# Designing a minibinder for a Spo0A C-terminal domain protein

The target was the sporulation initiation factor Spo0A C-terminal domain-containing protein from Ruminococcus sp.

Target sequence: MKNIIKEAAKQNNVSVKEVHREIGAAIDEGMKCTDPYAIEFWKQFGGKKPTVEQFLKALSACVSSEISKA

Starting binder: SRRARRRARRSLRRLRRRFGLPRSIIILAEALFLILEEEFPGVSVPEIIQAIFRMFYRPLGVKSERGSPASVIEFAARLQ

Computed backbone of the complex, before any changes:
């Protein structure tokens, strides 16, 4: 996971701190949503804000599942 | 692979320019691409963006300044 974040930072010419900040902002905004799908997704974290690493693992699993359905 | 990453960045740049995707989504999509390409070597940014917008338009604060989620999904499908 750390190598992934470091590579994303390199590709966007930003620091690792900025990658964490940007993804953290996406988490903050996403947790405000009340759509039924959002509620189901965030349930897996027990109502607590996940770390960037926990979030990326969970989201990648969801995206992988969606791609596999095709 | 280095070529797959270049293609991913190019696709993401086109989507960003077409729809005005926020920086947080750009970085998220690249991170997901890097994670997923190990398991799915043929994965593409258009597929990832389609999945994000199909599943998470509102939940992740996913917004485009131009176009609807459906239009992003349709355009991304054409890039594949």
């Amino acid at each position: 996971m750390k190598n992934i974040i470091k590579e994303a930072a390199k590709q966007n010419n930003v620091s690792v701190k900025e990658v964490h900040r940007e993804i953290g902002a996406a988490i903050d905004e996403g947790m405000k949503c009340t759509d039924p799908y959002a509620i189901e997704f965030w349930k897996q974290f027990g109502g607590k804000k996940p770390t960037v690493e926990q979030f990326l693992k969970a989201l990648s699993a969801c995206v992988s599942s969606e791609i596999s359905k095709a | 692979s280095r070529r797959a990453r270049r293609r991913a960045r190019r696709s993401l740049r086109r989507l960003r320019r077409r729809f005005g995707l926020p920086r947080s989504i750009i970085i998220l999509a690249e991170a997901l691409f890097l994670i997923l390409e190990e398991e799915f070597p043929g994965v593409s940014v258009p597929e990832i963006i389609q999945a994000i917008f199909r599943m998470f338009y509102r939940p992740l604060g996913v917004k485009s300044e131009r176009g609807s989620p459906a239009s992003v999904i349709e355009f991304a499908a054409r890039l594949q």

All structures and binding outcomes here were predicted by computer, not measured.

## Mutant 1

Changing binder L to R at position 32 and R to E at position 58 appeared to leave the design far worse at binding in the model. L32, in helix 2, had rested against target L59 and S60, while R58, in helix 3, only grazed target C33 and D35. The mutant could not be placed reliably. Burying a charge at 32 was a plausible but untested cause.

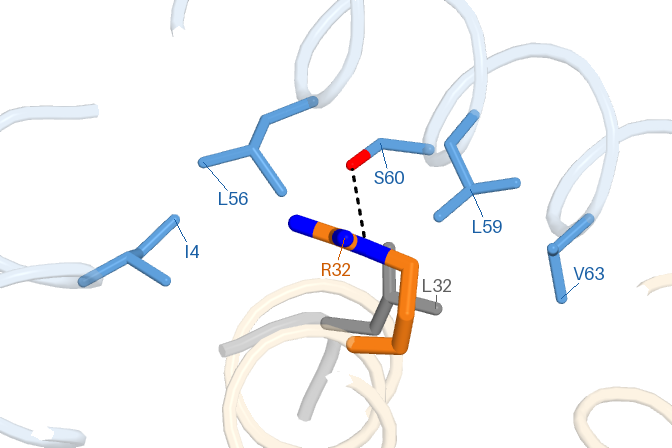
Binder L32R near target L56, L59, S60 and V63, with the old side chain gray, the new one orange and target residues blue. These views use one predicted model apiece and draw its polar contacts as dashes; only those that persist from model to model count as bonds in the text.

## Mutant 2

For predicted binding, changing A to V at position 31, L to I at position 32 and F to R at position 56 was roughly neutral. Both helix 2 replacements stayed hydrophobic: V31 still met target L56, and I32 added target V63. R56 gave up phenylalanine's contacts with target Y37, F41, L59 and C62, so these were either dispensable or compensated for.

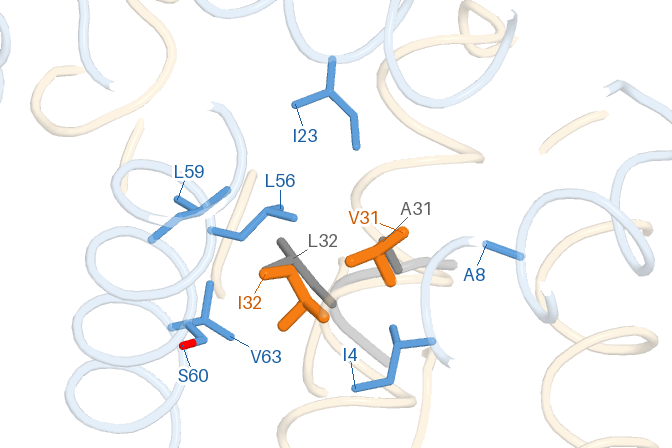
Binder L32I and A31V near target L56, L59, S60 and V63.

## Mutant 3

Changing S to Y at position 24, M to Y at position 55 and P to W at position 59 rendered the binder no more or less sticky in the prediction. Y24 added target A26, while Y55 traded target Y37 and E66 for L59 and C62. W59 lay against target Y37 and made a backbone hydrogen bond with A38. The rings fitted, without net benefit.

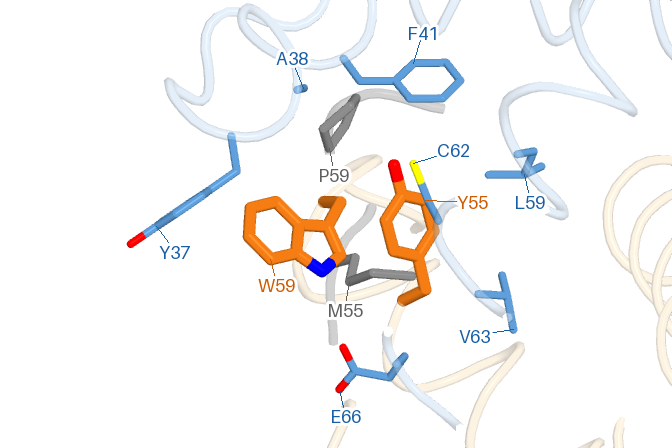
Binder M55Y and P59W near target Y37, A38, L59, C62 and V63.

## Mutant 4

In the model, changing A to L at position 31 and I to L at position 35 left binding no better or worse. Alanine had touched only target L56, whereas L31 also reached I4, I5, A8 and I23. L35 kept target M1, I4 and L56 and added S60. More hydrophobic contact did not guarantee improvement.

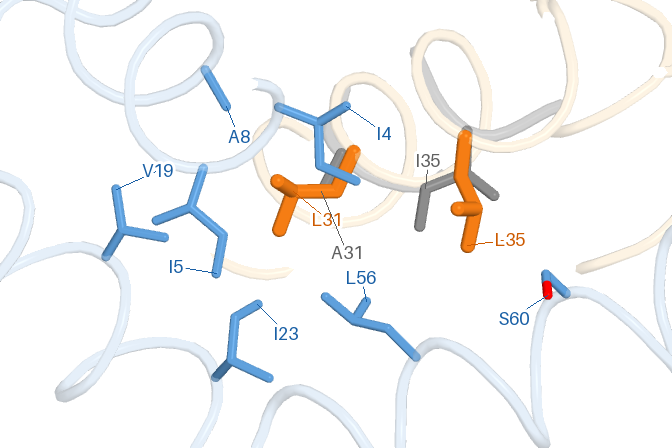
Binder A31L and I35L near target I4, A8, I23, L56 and S60.

## Mutant 5

Changing S to T at position 24 and E to L at position 30 was detrimental to predicted binding. T24 gained a hydrogen bond to target E22. L30 lay against target A8 and Q11 but could not keep glutamate's hydrogen bond to N12. A nonpolar side chain may have suited this amide-rich edge poorly, though neither change was tested alone.

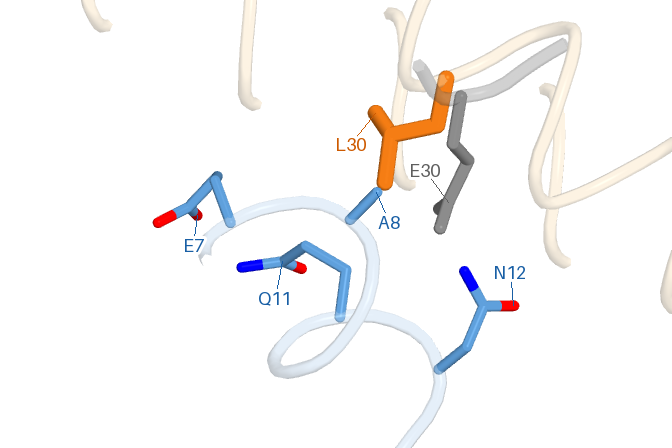
Binder E30L near target A8, Q11 and N12.

## Mutant 6

Changing A to R at position 31 and E to A at position 47 made the modelled binder far less sticky. R31 touched target A8 instead of L56, and A47 lost target I67. Binder I27 and I35 also lost contacts, suggesting that the long, charged arginine had disturbed the seating of helix 2.

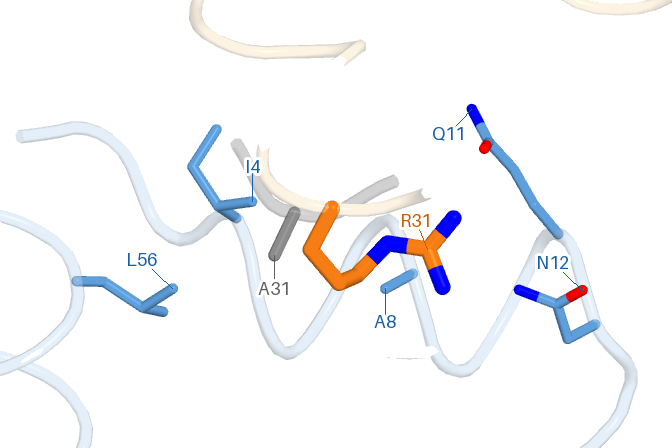
Binder A31R near target I4, A8 and L56.

## Mutant 7

Changing E to N at position 37 and P to L at position 59 appeared to leave the binder far better at binding in the model. Position 37 made no lasting target contact before or after. Proline had touched only target A38, but leucine also reached Y37, F41 and C62. Filling this hydrophobic patch probably helped, although an indirect effect of N37 remained possible. This mutant became the current lead.

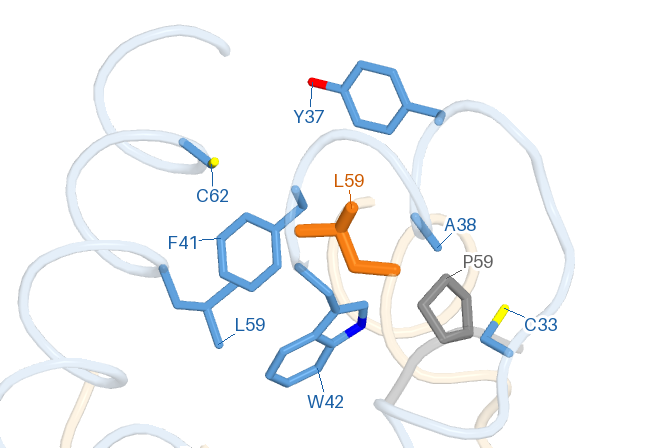
Binder P59L near target Y37, A38, F41 and C62.

## Mutant 8

For predicted binding, changing V to Y at position 43 and L to Y at position 59 was neutral against the current lead. Loop residue 43 still touched target I67. Y59 kept target Y37, F41 and C62, lost A38 and gained a backbone hydrogen bond to W42. The patch apparently accepted a ring, but the lead kept leucine.

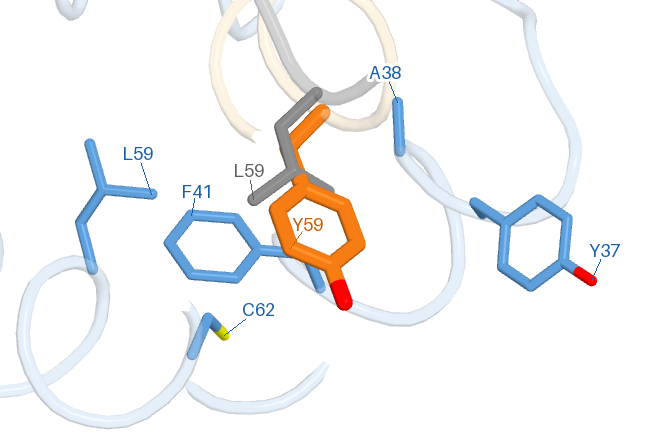
Binder L59Y near target Y37, A38, F41 and C62.

## Mutant 9

Changing R to S at position 9 and E to Y at position 47 left the binder about as sticky in the prediction. S9, in helix 1, largely withdrew from target Q11, while Y47 met target I67. Binder E30 also lost its hydrogen bond to target N12, so that bond alone seemed unlikely to explain mutant 5.

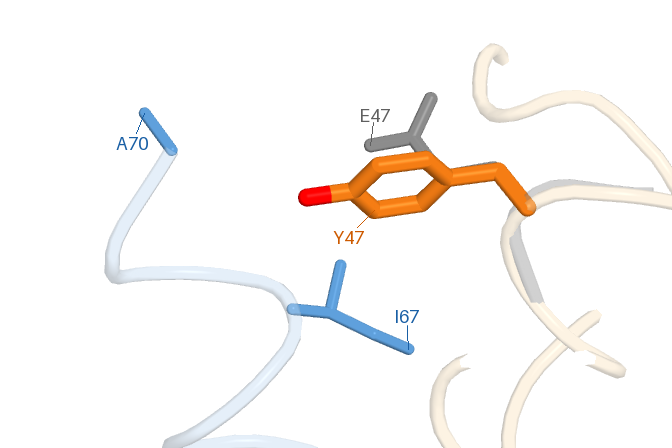
Binder E47Y near target I67 and A70.

## Mutant 10

In the model, changing L to I at position 32, R to Q at position 58 and L to A at position 60 left binding far worse. I32 preserved leucine's contacts, but Q58 lost a salt bridge to target E66. A60, in the loop after helix 3, no longer reached target G30, W42 or F55. Uncovering that hydrophobic surface was a likely cost.

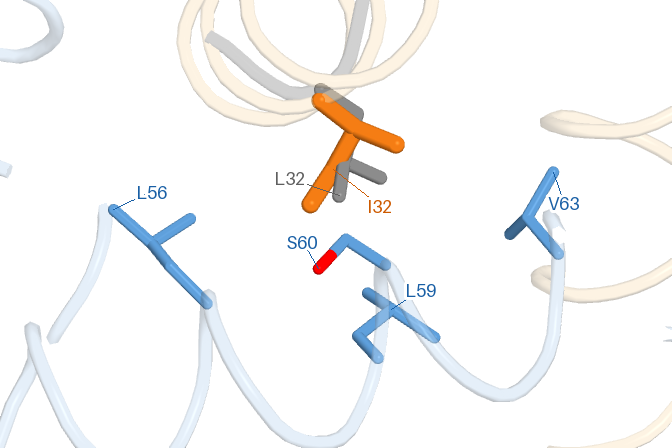
Binder L32I near target L56, L59 and S60.

## Mutant 11

Changing E to S at position 39 and F to P at position 56 was strongly detrimental to predicted binding. S39 lost a hydrogen bond to target S64. F56 had only brushed target L59, and P56 touched Y37. Because arginine had been tolerated at 56, the likelier problem was proline, which lacks a backbone NH and could have distorted helix 3.

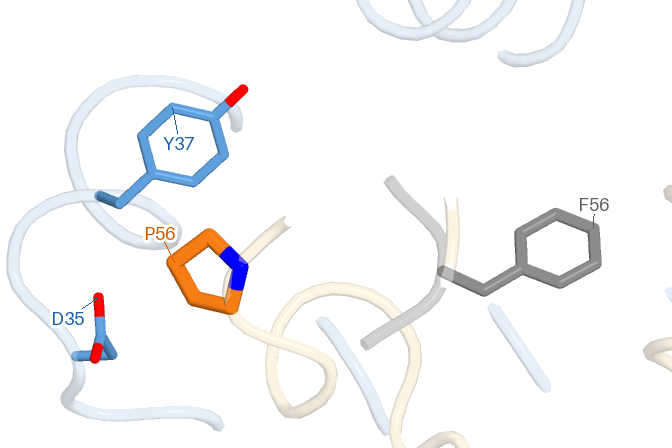
Binder F56P near target D35 and Y37, with the old binder overlaid on the new pose.

## Mutant 12

Changing L to V at position 34 and L to F at position 60 rendered the modelled binder far less sticky. V34 kept target I4 but lost E7. F60 kept target G30 and F55 but lost W42, and binder L59 lost target C62. Together with mutant 10, this suggested that leucine's shape mattered at 60, although neither mutant isolated it.

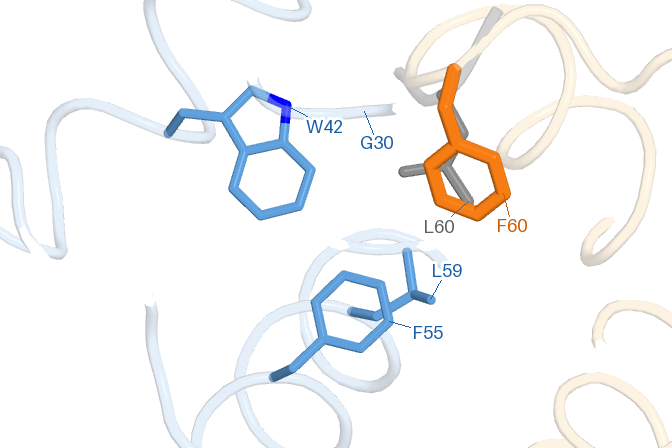
Binder L60F near target G30, W42 and F55.

## Mutant 13

Changing S to R at position 24, E to T at position 30 and A to Y at position 51 appeared to leave the binder better at binding in the model. Serine had touched only target E22, but R24 also covered A25 and A26 and formed a salt bridge with E29, complementing this acidic stretch. T30 kept the hydrogen bond to target N12 while contacting A8 and Q11. Y51 added target E66 alongside I67. Any of these could have helped, and all were carried into the new lead.

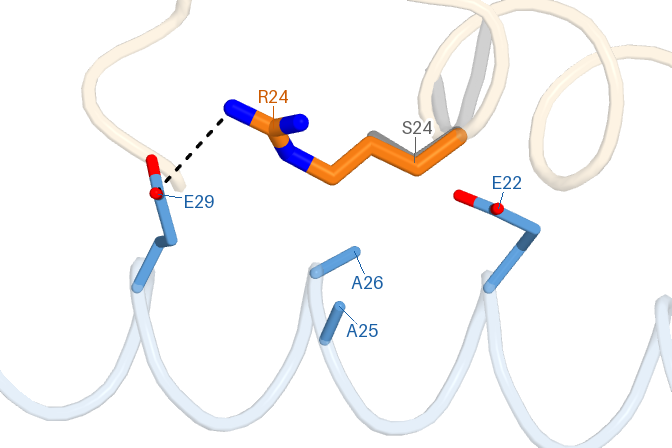
Binder S24R near target E22, A25, A26 and E29.

## Mutant 14

For predicted binding, changing L to E at position 34 and F to N at position 40 was neutral against the current lead. E34 lost target A8 and sat near the like-charged E7, perhaps offset by a hydrogen bond to Q11. N40 kept target I67 and hydrogen-bonded to S64. Binder R58 lost its salt bridge, which therefore seemed dispensable.

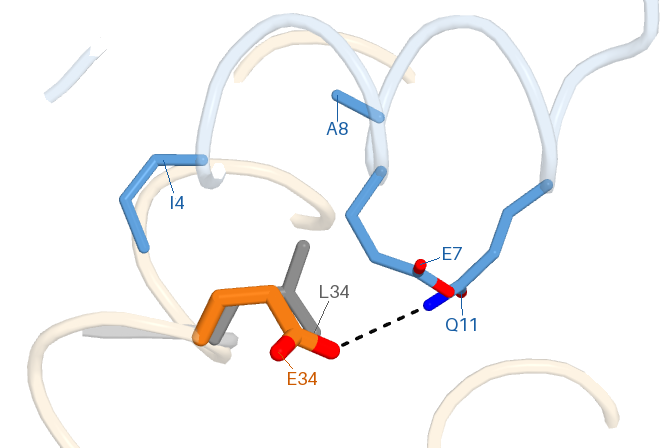
Binder L34E near target I4, E7, A8 and Q11.

## Mutant 15

Changing I to E at position 35 and E to L at position 39 rendered the binder no more or less sticky in the prediction. E35 kept target I4 and S60 but lost M1. L39 gave up the hydrogen bond to target S64, pointing further toward proline as the problem in mutant 11.

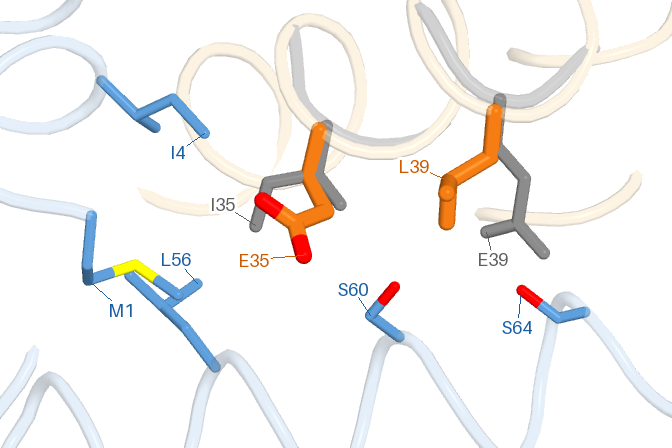
Binder I35E and E39L near target M1, I4, S60 and S64.

## Mutant 16

In the model, changing R to Q at position 9 and A to E at position 31 left binding no better or worse. Q9 preserved the hydrogen bond to the backbone of target Q11. E31 kept target L56 and added I4, A8 and I23. The contacts did not explain why a carboxylate was tolerated here, but charge burial alone now seemed insufficient to explain mutant 6.

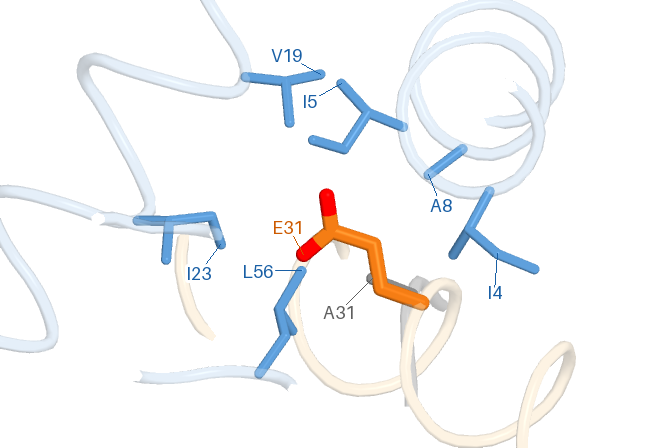
Binder A31E near target I4, A8, I23 and L56.

## Mutant 17

Changing N to Q at position 37 and M to V at position 55 was neutral for predicted binding. Position 37 still had no stable target partner. The shorter V55 lost target Y37 but kept C62 and V63, which apparently sufficed.

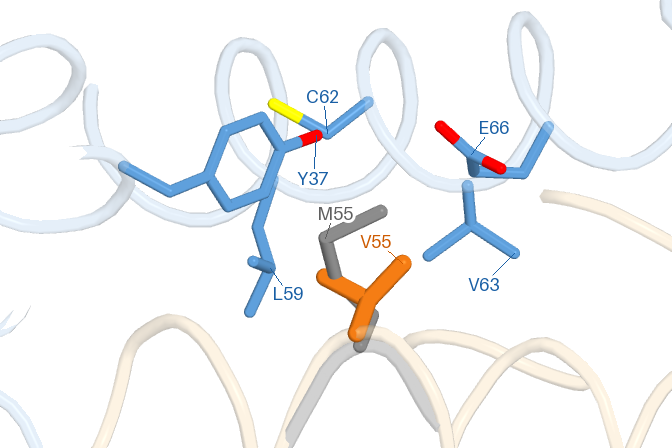
Binder M55V near target Y37, C62 and V63.

## Mutant 18

Changing R to H at position 24, L to N at position 34 and M to L at position 55 left the modelled binder about as sticky. H24 lost target A25 and the salt bridge to E29, so that bridge was probably not essential. N34 traded target E7 and A8 for a hydrogen bond to Q11, while L55 kept methionine's contacts and added target L59.

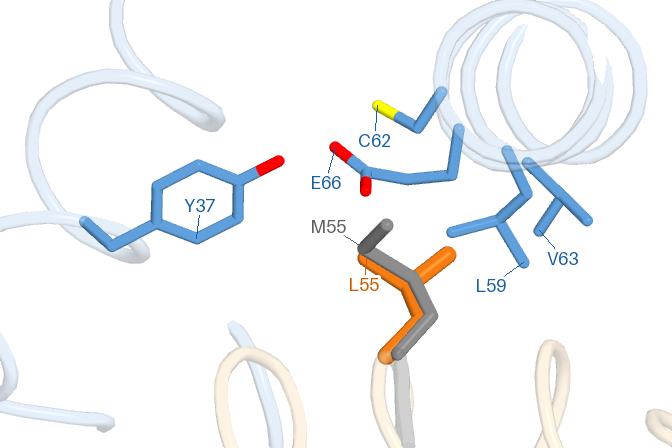
Binder M55L near target Y37, L59, C62 and V63.

## What the target wants from a binder

The best design was mutant 13, which combined R24, T30, N37, Y51 and L59. It had a confidently modelled interface and was predicted to bind far better than the starting binder.

Final binder: SRRARRRARRSLRRLRRRFGLPRRIIILATALFLILNEEFPGVSVPEIIQYIFRMFYRLLGVKSERGSPASVIEFAARLQ

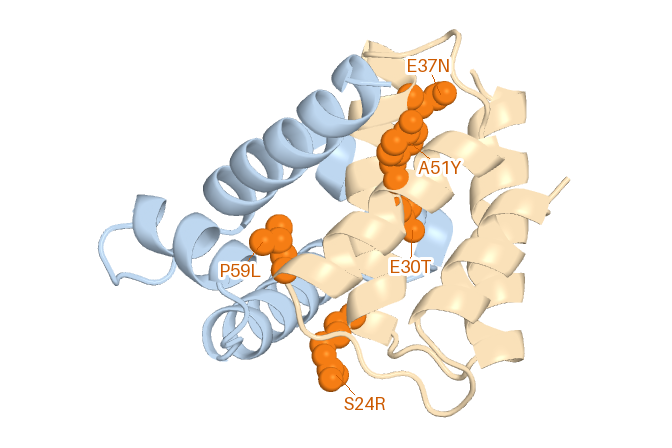
The whole final complex, with the target pale blue, the binder pale orange and side chains that differ from the start as orange spheres.

The predictions favored a hydrophobic face on binder helix 2, with I27, L28, A31 and L32 covering target V19, I23, F55, L56 and L59. They also favored leucine or tyrosine at binder 59 against target Y37 and F41, and leucine at 60 beside target F55. Binder 55 accepted several largely nonpolar side chains against target C62 and V63.

Around this core, the favored combination was binder R24 near target E22 and E29, T30 beside N12, and Y51 against E66 and I67. Binder positions 34, 35 and 40 tolerated polar replacements, and no single salt bridge or hydrogen bond stood out as essential.

The predictions argued against arginine at binder 31 or 32, proline at 56, alanine or phenylalanine at 60 and, less strongly, leucine at 30. Each was tried alongside other changes, so these remained inferences.